# Side-chain swaps in a nanobody against a response regulator

The target is a response regulator from Bacilli.

Target sequence: MIKTAICDDIPQMADAVEELLIQYNQKLFEASVFYYPQNLIRHMKKTEFDLFILDIEFPNTTGIDLAEVIRKNNLNVPIIFLTNYREYMEDVFKVQTFDYIIKPVTKENFFPVLDRVLRYLDVGEERFIFSYNKKSYSLKLNELVYFEKNRRQVIIHTLNEVYVSNMSTTTILSELNDCFVQVHTSFIVNVKYIKEIGNNFLILKKDNNNSIEVPISRKYKETARDKILMKLRDIV

Starting nanobody, numbered sequentially: QLQLVESGGGLVQAGGSMRLSCAASGSIIALSMGWHRQAPGKQRELVAAISLKAKRYDDSVKGRFTISRDNTKNTVYLQMNSLKVEDTAVYYCARVIWLIGEATYWGQGTQVTVSS

All structures and binding outcomes here are computed by a structure prediction model, not measured.

## Design 1: Arg95 to Trp, Trp98 to Met

Predicted affinity rises with these CDR3 swaps. Binder position 95 trades salt bridges with target Asp65 and Glu68 for aromatic packing against Glu68 and Lys94. Trp98 lay against target Asn60, whereas Met98 makes a backbone hydrogen bond to target Asp65. CDR1 also gains backbone bonds to target Glu90 and Asp91. Either swap could be responsible, and both enter the baseline.

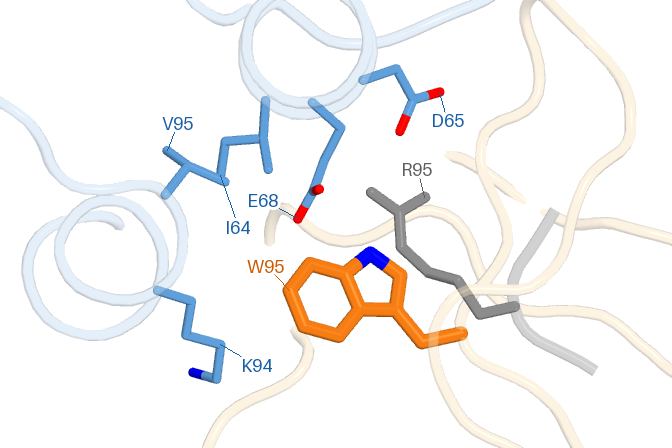
Arg95 to Trp near target Asp65, Glu68 and Lys94, with the old side chain gray, the new one orange and target residues blue. In every panel, a dashed line is a polar contact in that particular model; the text goes by what most predictions agree on, which may be fewer bonds.

## Design 2: Lys55 to Thr, Trp95 to Arg

This pair is predicted to be neutral. Binder position 55 has no stable contact either way. Arg95 recovers its salt bridges to target Asp65 and Glu68, while CDR1 loses backbone bonds. Charge pairing and aromatic packing both seem workable here, hinting that Met98 contributed to the earlier gain. The baseline stays.

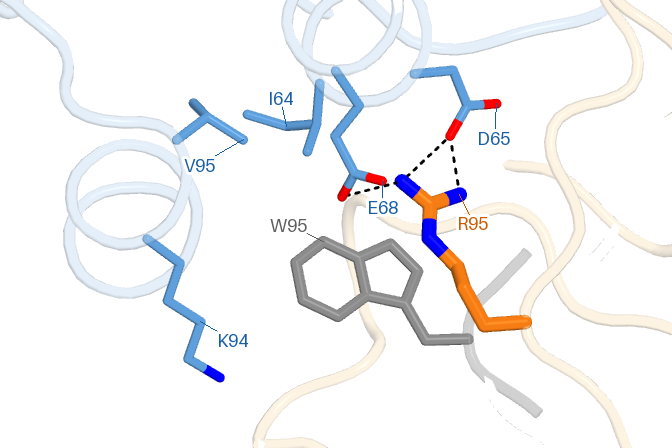
Trp95 to Arg near target Asp65, Glu68 and Lys94.

## Design 3: Ser27 to Ile, Ser32 to Met

The design is far inferior by the score and is dropped. In the baseline, the binder's Ser27 and Ser32 hydrogen-bond to target Asp91 and Asp65, respectively. Hydrophobic side chains cannot replace those bonds, a likely cause, although the model gives no reliable complex to inspect.

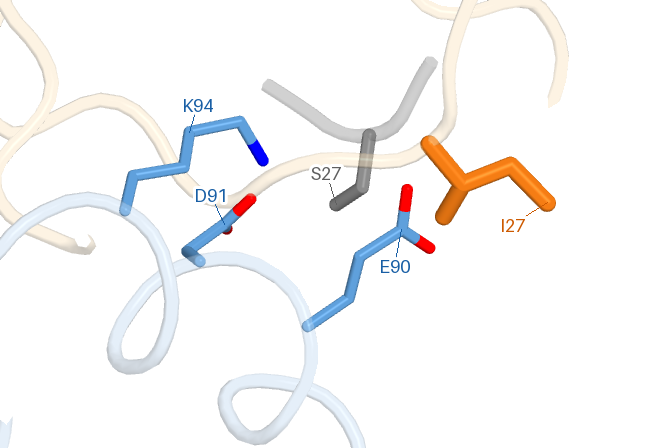
Ser27 to Ile, overlaid on the baseline pose, near target Glu90, Asp91 and Lys94.

## Design 4: Lys53 to Ala, Met98 to Gln

Predicted affinity falls, so neither swap is kept. Lys53 lay along target Glu57 and Pro59, forming a salt bridge with the glutamate; alanine makes no lasting contact. Gln98 retains the backbone bond to target Asp65, which points to the missing lysine as the likelier cost.

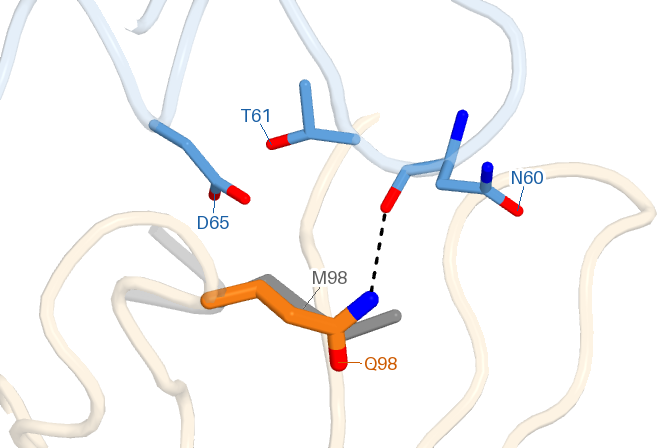
Met98 to Gln beside target Asn60, Thr61 and Asp65.

## Design 5: Leu31 to Phe, Ser32 to Asn, Leu99 to Ile

Together these swaps are predicted to be severely damaging, and the binder's placement becomes uncertain. The baseline's Leu31 touches target Ile64, its Ser32 bonds to target Asp65, and its Leu99 nestles among target residues including Pro37, Ile41 and Leu66. Isoleucine branches nearer the backbone and may fit that pocket poorly, but the enlarged CDR1 residues are equally suspect.

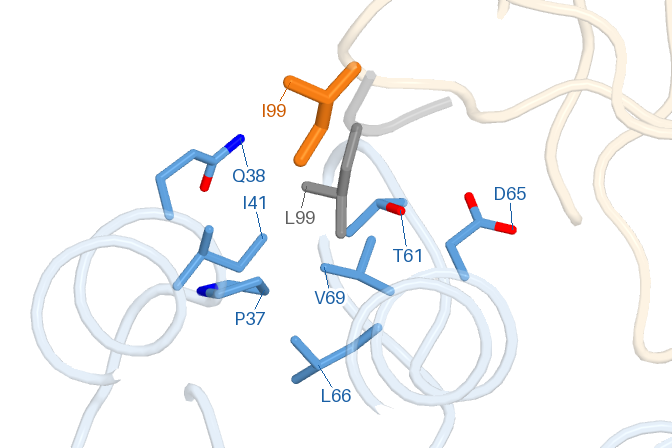
Leu99 to Ile, overlaid on the baseline pose, among target Pro37, Ile41 and Leu66.

## Design 6: Leu31 to Phe, Ser32 to Trp, Ile97 to Val

This nanobody is predicted to bind far more weakly, with no dependable docking. Trp32 puts a large ring where a hydroxyl met target Asp65, Phe31 adds bulk by target Ile64, and Val97 shortens a side chain resting on target Asp65 and Glu68. Crowding against this helix is plausible. The baseline stands.

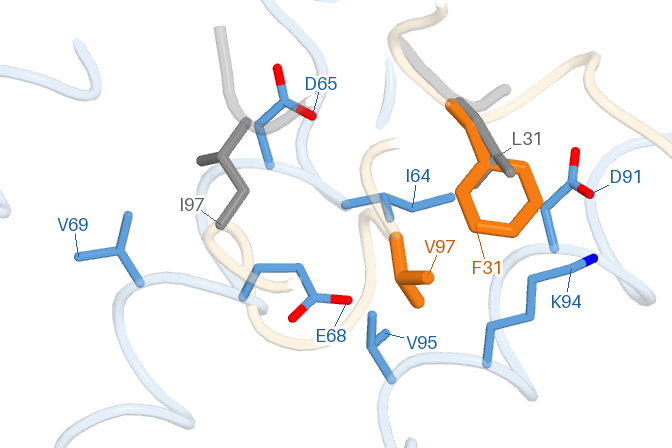
Leu31 to Phe and Ile97 to Val, overlaid on the baseline pose, near target Ile64, Asp65 and Glu68.

## Design 7: Ser27 to Ala, Ala54 to Val

Predicted affinity falls sharply, and the model cannot settle on a complex. Ala27 lacks the hydroxyl that bonded to target Asp91, while Val54 enlarges a residue that only grazed target Pro59 and Asn60. Alongside design 3, this suggests the hydroxyl matters, though neither design isolates it.

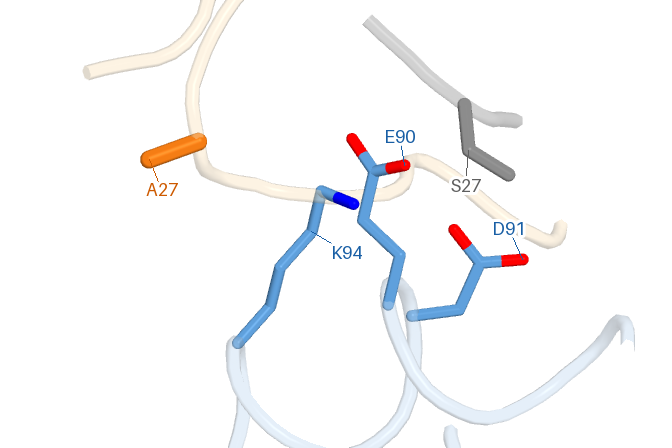
Ser27 to Ala, overlaid on the baseline pose, near target Glu90, Asp91 and Lys94.

## Design 8: Lys53 to Ile, Met98 to Arg

The pair is predicted to be strongly deleterious. Ile53 cannot form the salt bridge to target Glu57, and Arg98 brings a long, charged side chain where the binder's backbone meets target Asp65. Without a trustworthy pose, the contacts cannot explain why the loss exceeds that of design 4.

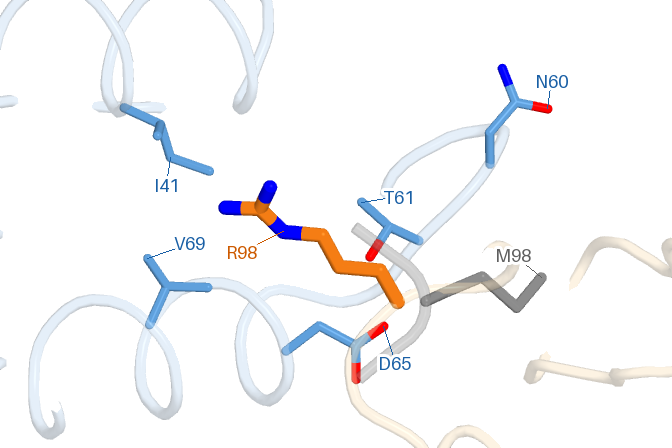
Met98 to Arg, overlaid on the baseline pose, near target Asn60, Thr61 and Asp65.

## Design 9: Leu31 to Tyr, Met98 to Leu

By the score, this design is inferior to the baseline. Tyr31 keeps leucine's contacts with target Ile64, Asp91 and Lys94. Leu98 loses the backbone bond to target Asp65 and merely brushes Asn60. The binder's Ile97 also leaves that aspartate, though Trp95 gains a bond to it. A shifted CDR3 may be the cost.

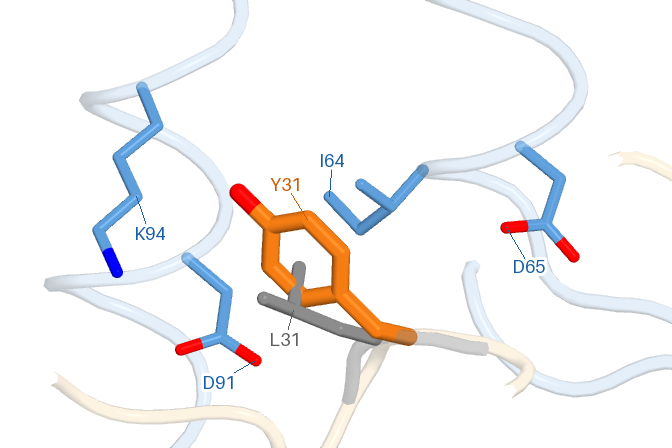
Leu31 to Tyr against target Ile64, Asp91 and Lys94.

## Design 10: Ile28 to Asn, Ala30 to Ile, Leu52 to Val

Much weaker binding is predicted, with no convincing arrangement of the chains. Ile28 hardly touched the target, but Ala30 sat against target Tyr88 with its backbone bonded to Thr62 and Asp91, where isoleucine may not fit. Val52 may also fall short of target Glu57, Thr62 and Tyr88, which leucine reached.

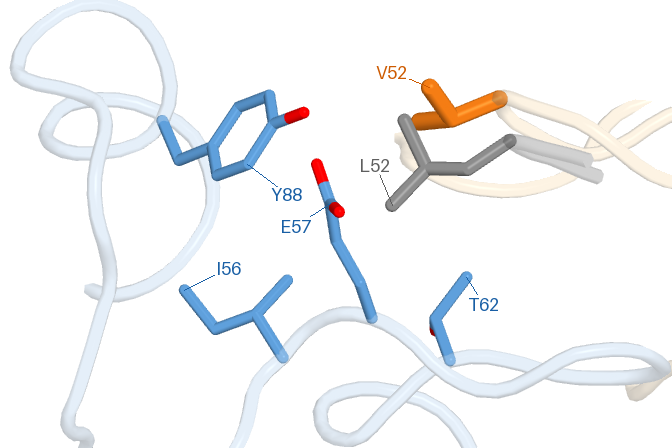
Leu52 to Val, overlaid on the baseline pose, near target Glu57, Thr62 and Tyr88.

## Design 11: Ser32 to Tyr, Ile100 to Leu, Thr104 to Asn

These swaps are predicted to be highly damaging and leave the pose unresolved. Ile100 rested on target Val69 and Lys72, and Thr104 skimmed target Glu68. Their replacements are modest, so suspicion falls on Tyr32, which displaces the small serine bonded to target Asp65.

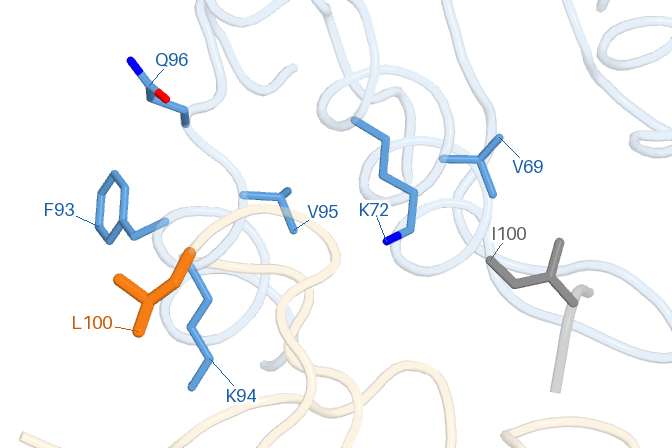
Ile100 to Leu, overlaid on the baseline pose, near target Val69 and Lys72.

## Design 12: Ser51 to Asn, Ile97 to Asn

The two asparagines are predicted to be tolerated, with no clear gain, so the baseline is unchanged. Like serine, Asn51 only skims the target loop around Asn60. Asn97 adds hydrogen bonds to target Glu68 and the Asp65 backbone. Losses elsewhere, including the salt bridge from Lys53 to target Glu57, may offset them.

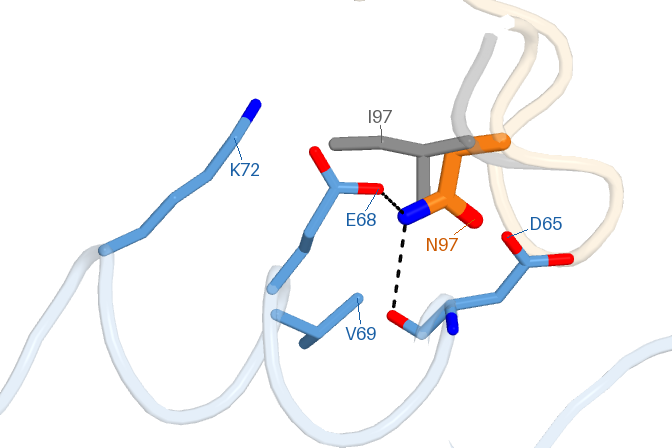
Ile97 to Asn beside target Asp65 and Glu68.

## Design 13: Ile29 to Ala, Thr104 to Ser

This design is predicted to bind more tightly and becomes the baseline. Ala29 preserves the packing against target Tyr88 and the backbone bond to Asp91, so isoleucine's bulk appears unnecessary. Ser104 gives up a marginal contact with target Glu68. Some contacts around target Glu90, Asp91 and Lys94 disappear, but the binder's Trp95 and Ser32 backbone gain hydrogen bonds to target Asp65, perhaps reflecting better seating.

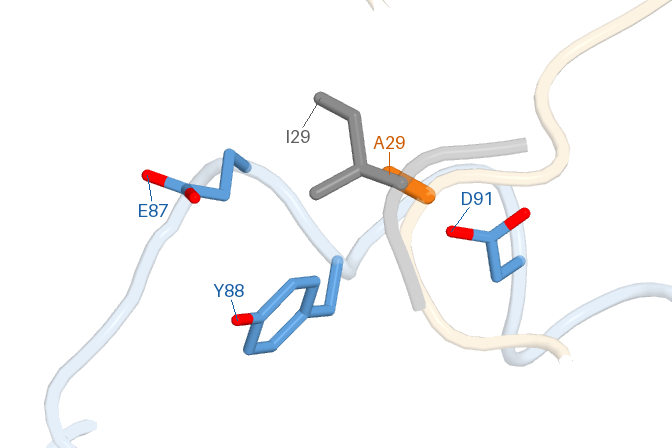
Ile29 to Ala near target Glu87, Tyr88 and Asp91.

## Design 14: Ile28 to Val, Ala30 to Pro

Predicted affinity falls steeply, and no credible complex emerges. Ile28 was peripheral, whereas Ala30 made backbone bonds to target Thr62 and Asp91. Proline lacks an amide hydrogen and restricts the backbone, so it probably disrupts that arrangement.

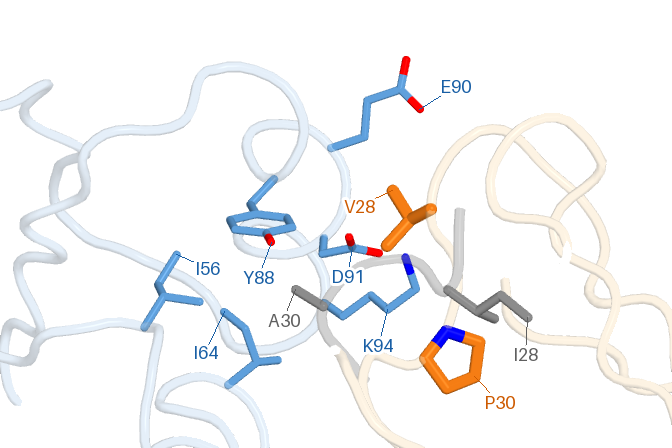
Ala30 to Pro and Ile28 to Val, overlaid on the baseline pose, near target Ile64, Tyr88 and Asp91.

## Design 15: Ser32 to Ile, Trp95 to Tyr, Ser104 to Phe

The result is far inferior by the score and cannot be placed reliably. Ser32 and Trp95 both hydrogen-bonded to target Asp65, while Ser104 had no regular partner. Ile32 removes a hydroxyl, and Tyr95 reshapes the ring that met target Ile64 and Glu68. Every design replacing Ser32 has fared very poorly, though always alongside other swaps.

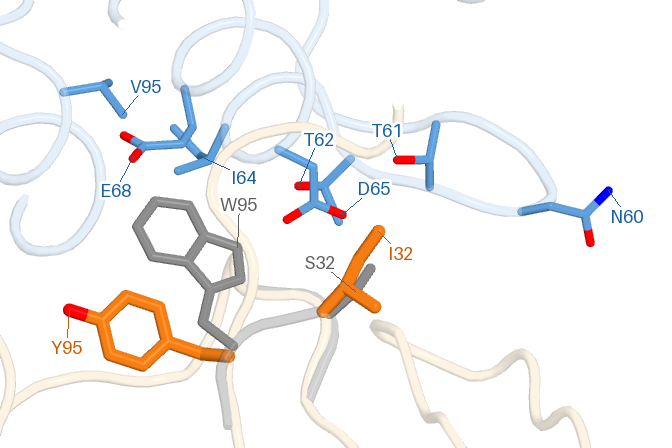
Ser32 to Ile and Trp95 to Tyr, overlaid on the baseline pose, near target Ile64, Asp65 and Glu68.

## Design 16: Leu52 to Ile, Arg56 to Lys, Gly101 to Asn

The combination is predicted to be advantageous and is kept. Ile52 still meets target Glu57, Thr62 and Tyr88, but no longer Ile56. Binder positions 56 and 101 have no persistent contact before or after. Ala30 gains packing against target Ile64, and Leu99 loses a backbone bond to target Gln38. These small shifts do not clearly explain the gain.

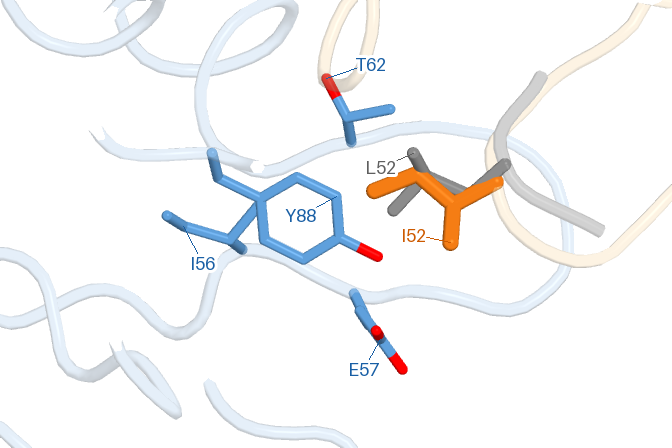
Leu52 to Ile among target Ile56, Glu57, Thr62 and Tyr88.

## What this target wants from a binder

Design 16 is the best overall, far superior to the start by the score. It carries the swaps from designs 1, 13 and 16.

Final sequence: QLQLVESGGGLVQAGGSMRLSCAASGSIAALSMGWHRQAPGKQRELVAAISIKAKKYDDSVKGRFTISRDNTKNTVYLQMNSLKVEDTAVYYCAWVIMLINEASYWGQGTQVTVSS

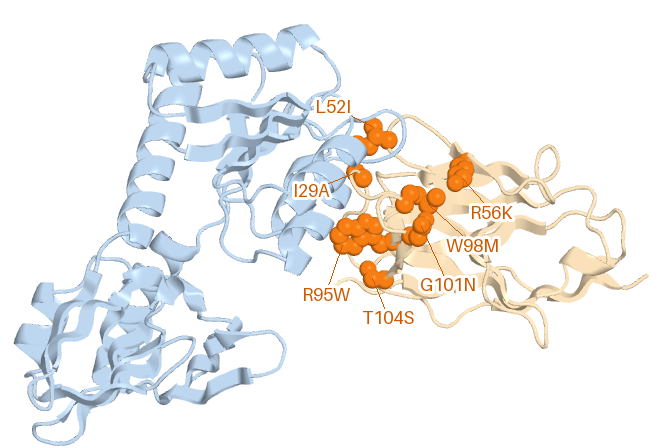
The final complex, with the target pale blue, the binder pale orange and side chains that differ from the start as orange spheres.

The predictions favor a compact CDR1: Ser27 and Ser32 offer hydroxyls to target Asp91 and Asp65, while Ala29 and Ala30 lie against target Tyr88 and bond through their backbones. They also favor aliphatic packing, with Leu31 on target Ile64, Ile52 on target Tyr88, Leu99 among target Pro37, Ile41 and Leu66, and Ile100 on target Val69.

Complementary charges complete the modelled interface. Lys53 finishes paired with target Asp9 beside Glu57, and Glu102, never varied, with target Lys72. Positions 95 and 97, facing target Asp65 and Glu68, appear to accept either packing or polar side chains. Met98 is present in all the best designs, although it ends without a steady contact.

The predictions argue against replacing either CDR1 serine at the interface, putting bulk or proline at 30, adding aromatics at 31, or removing the charge at 53. Each warning is an inference from swaps made in combination.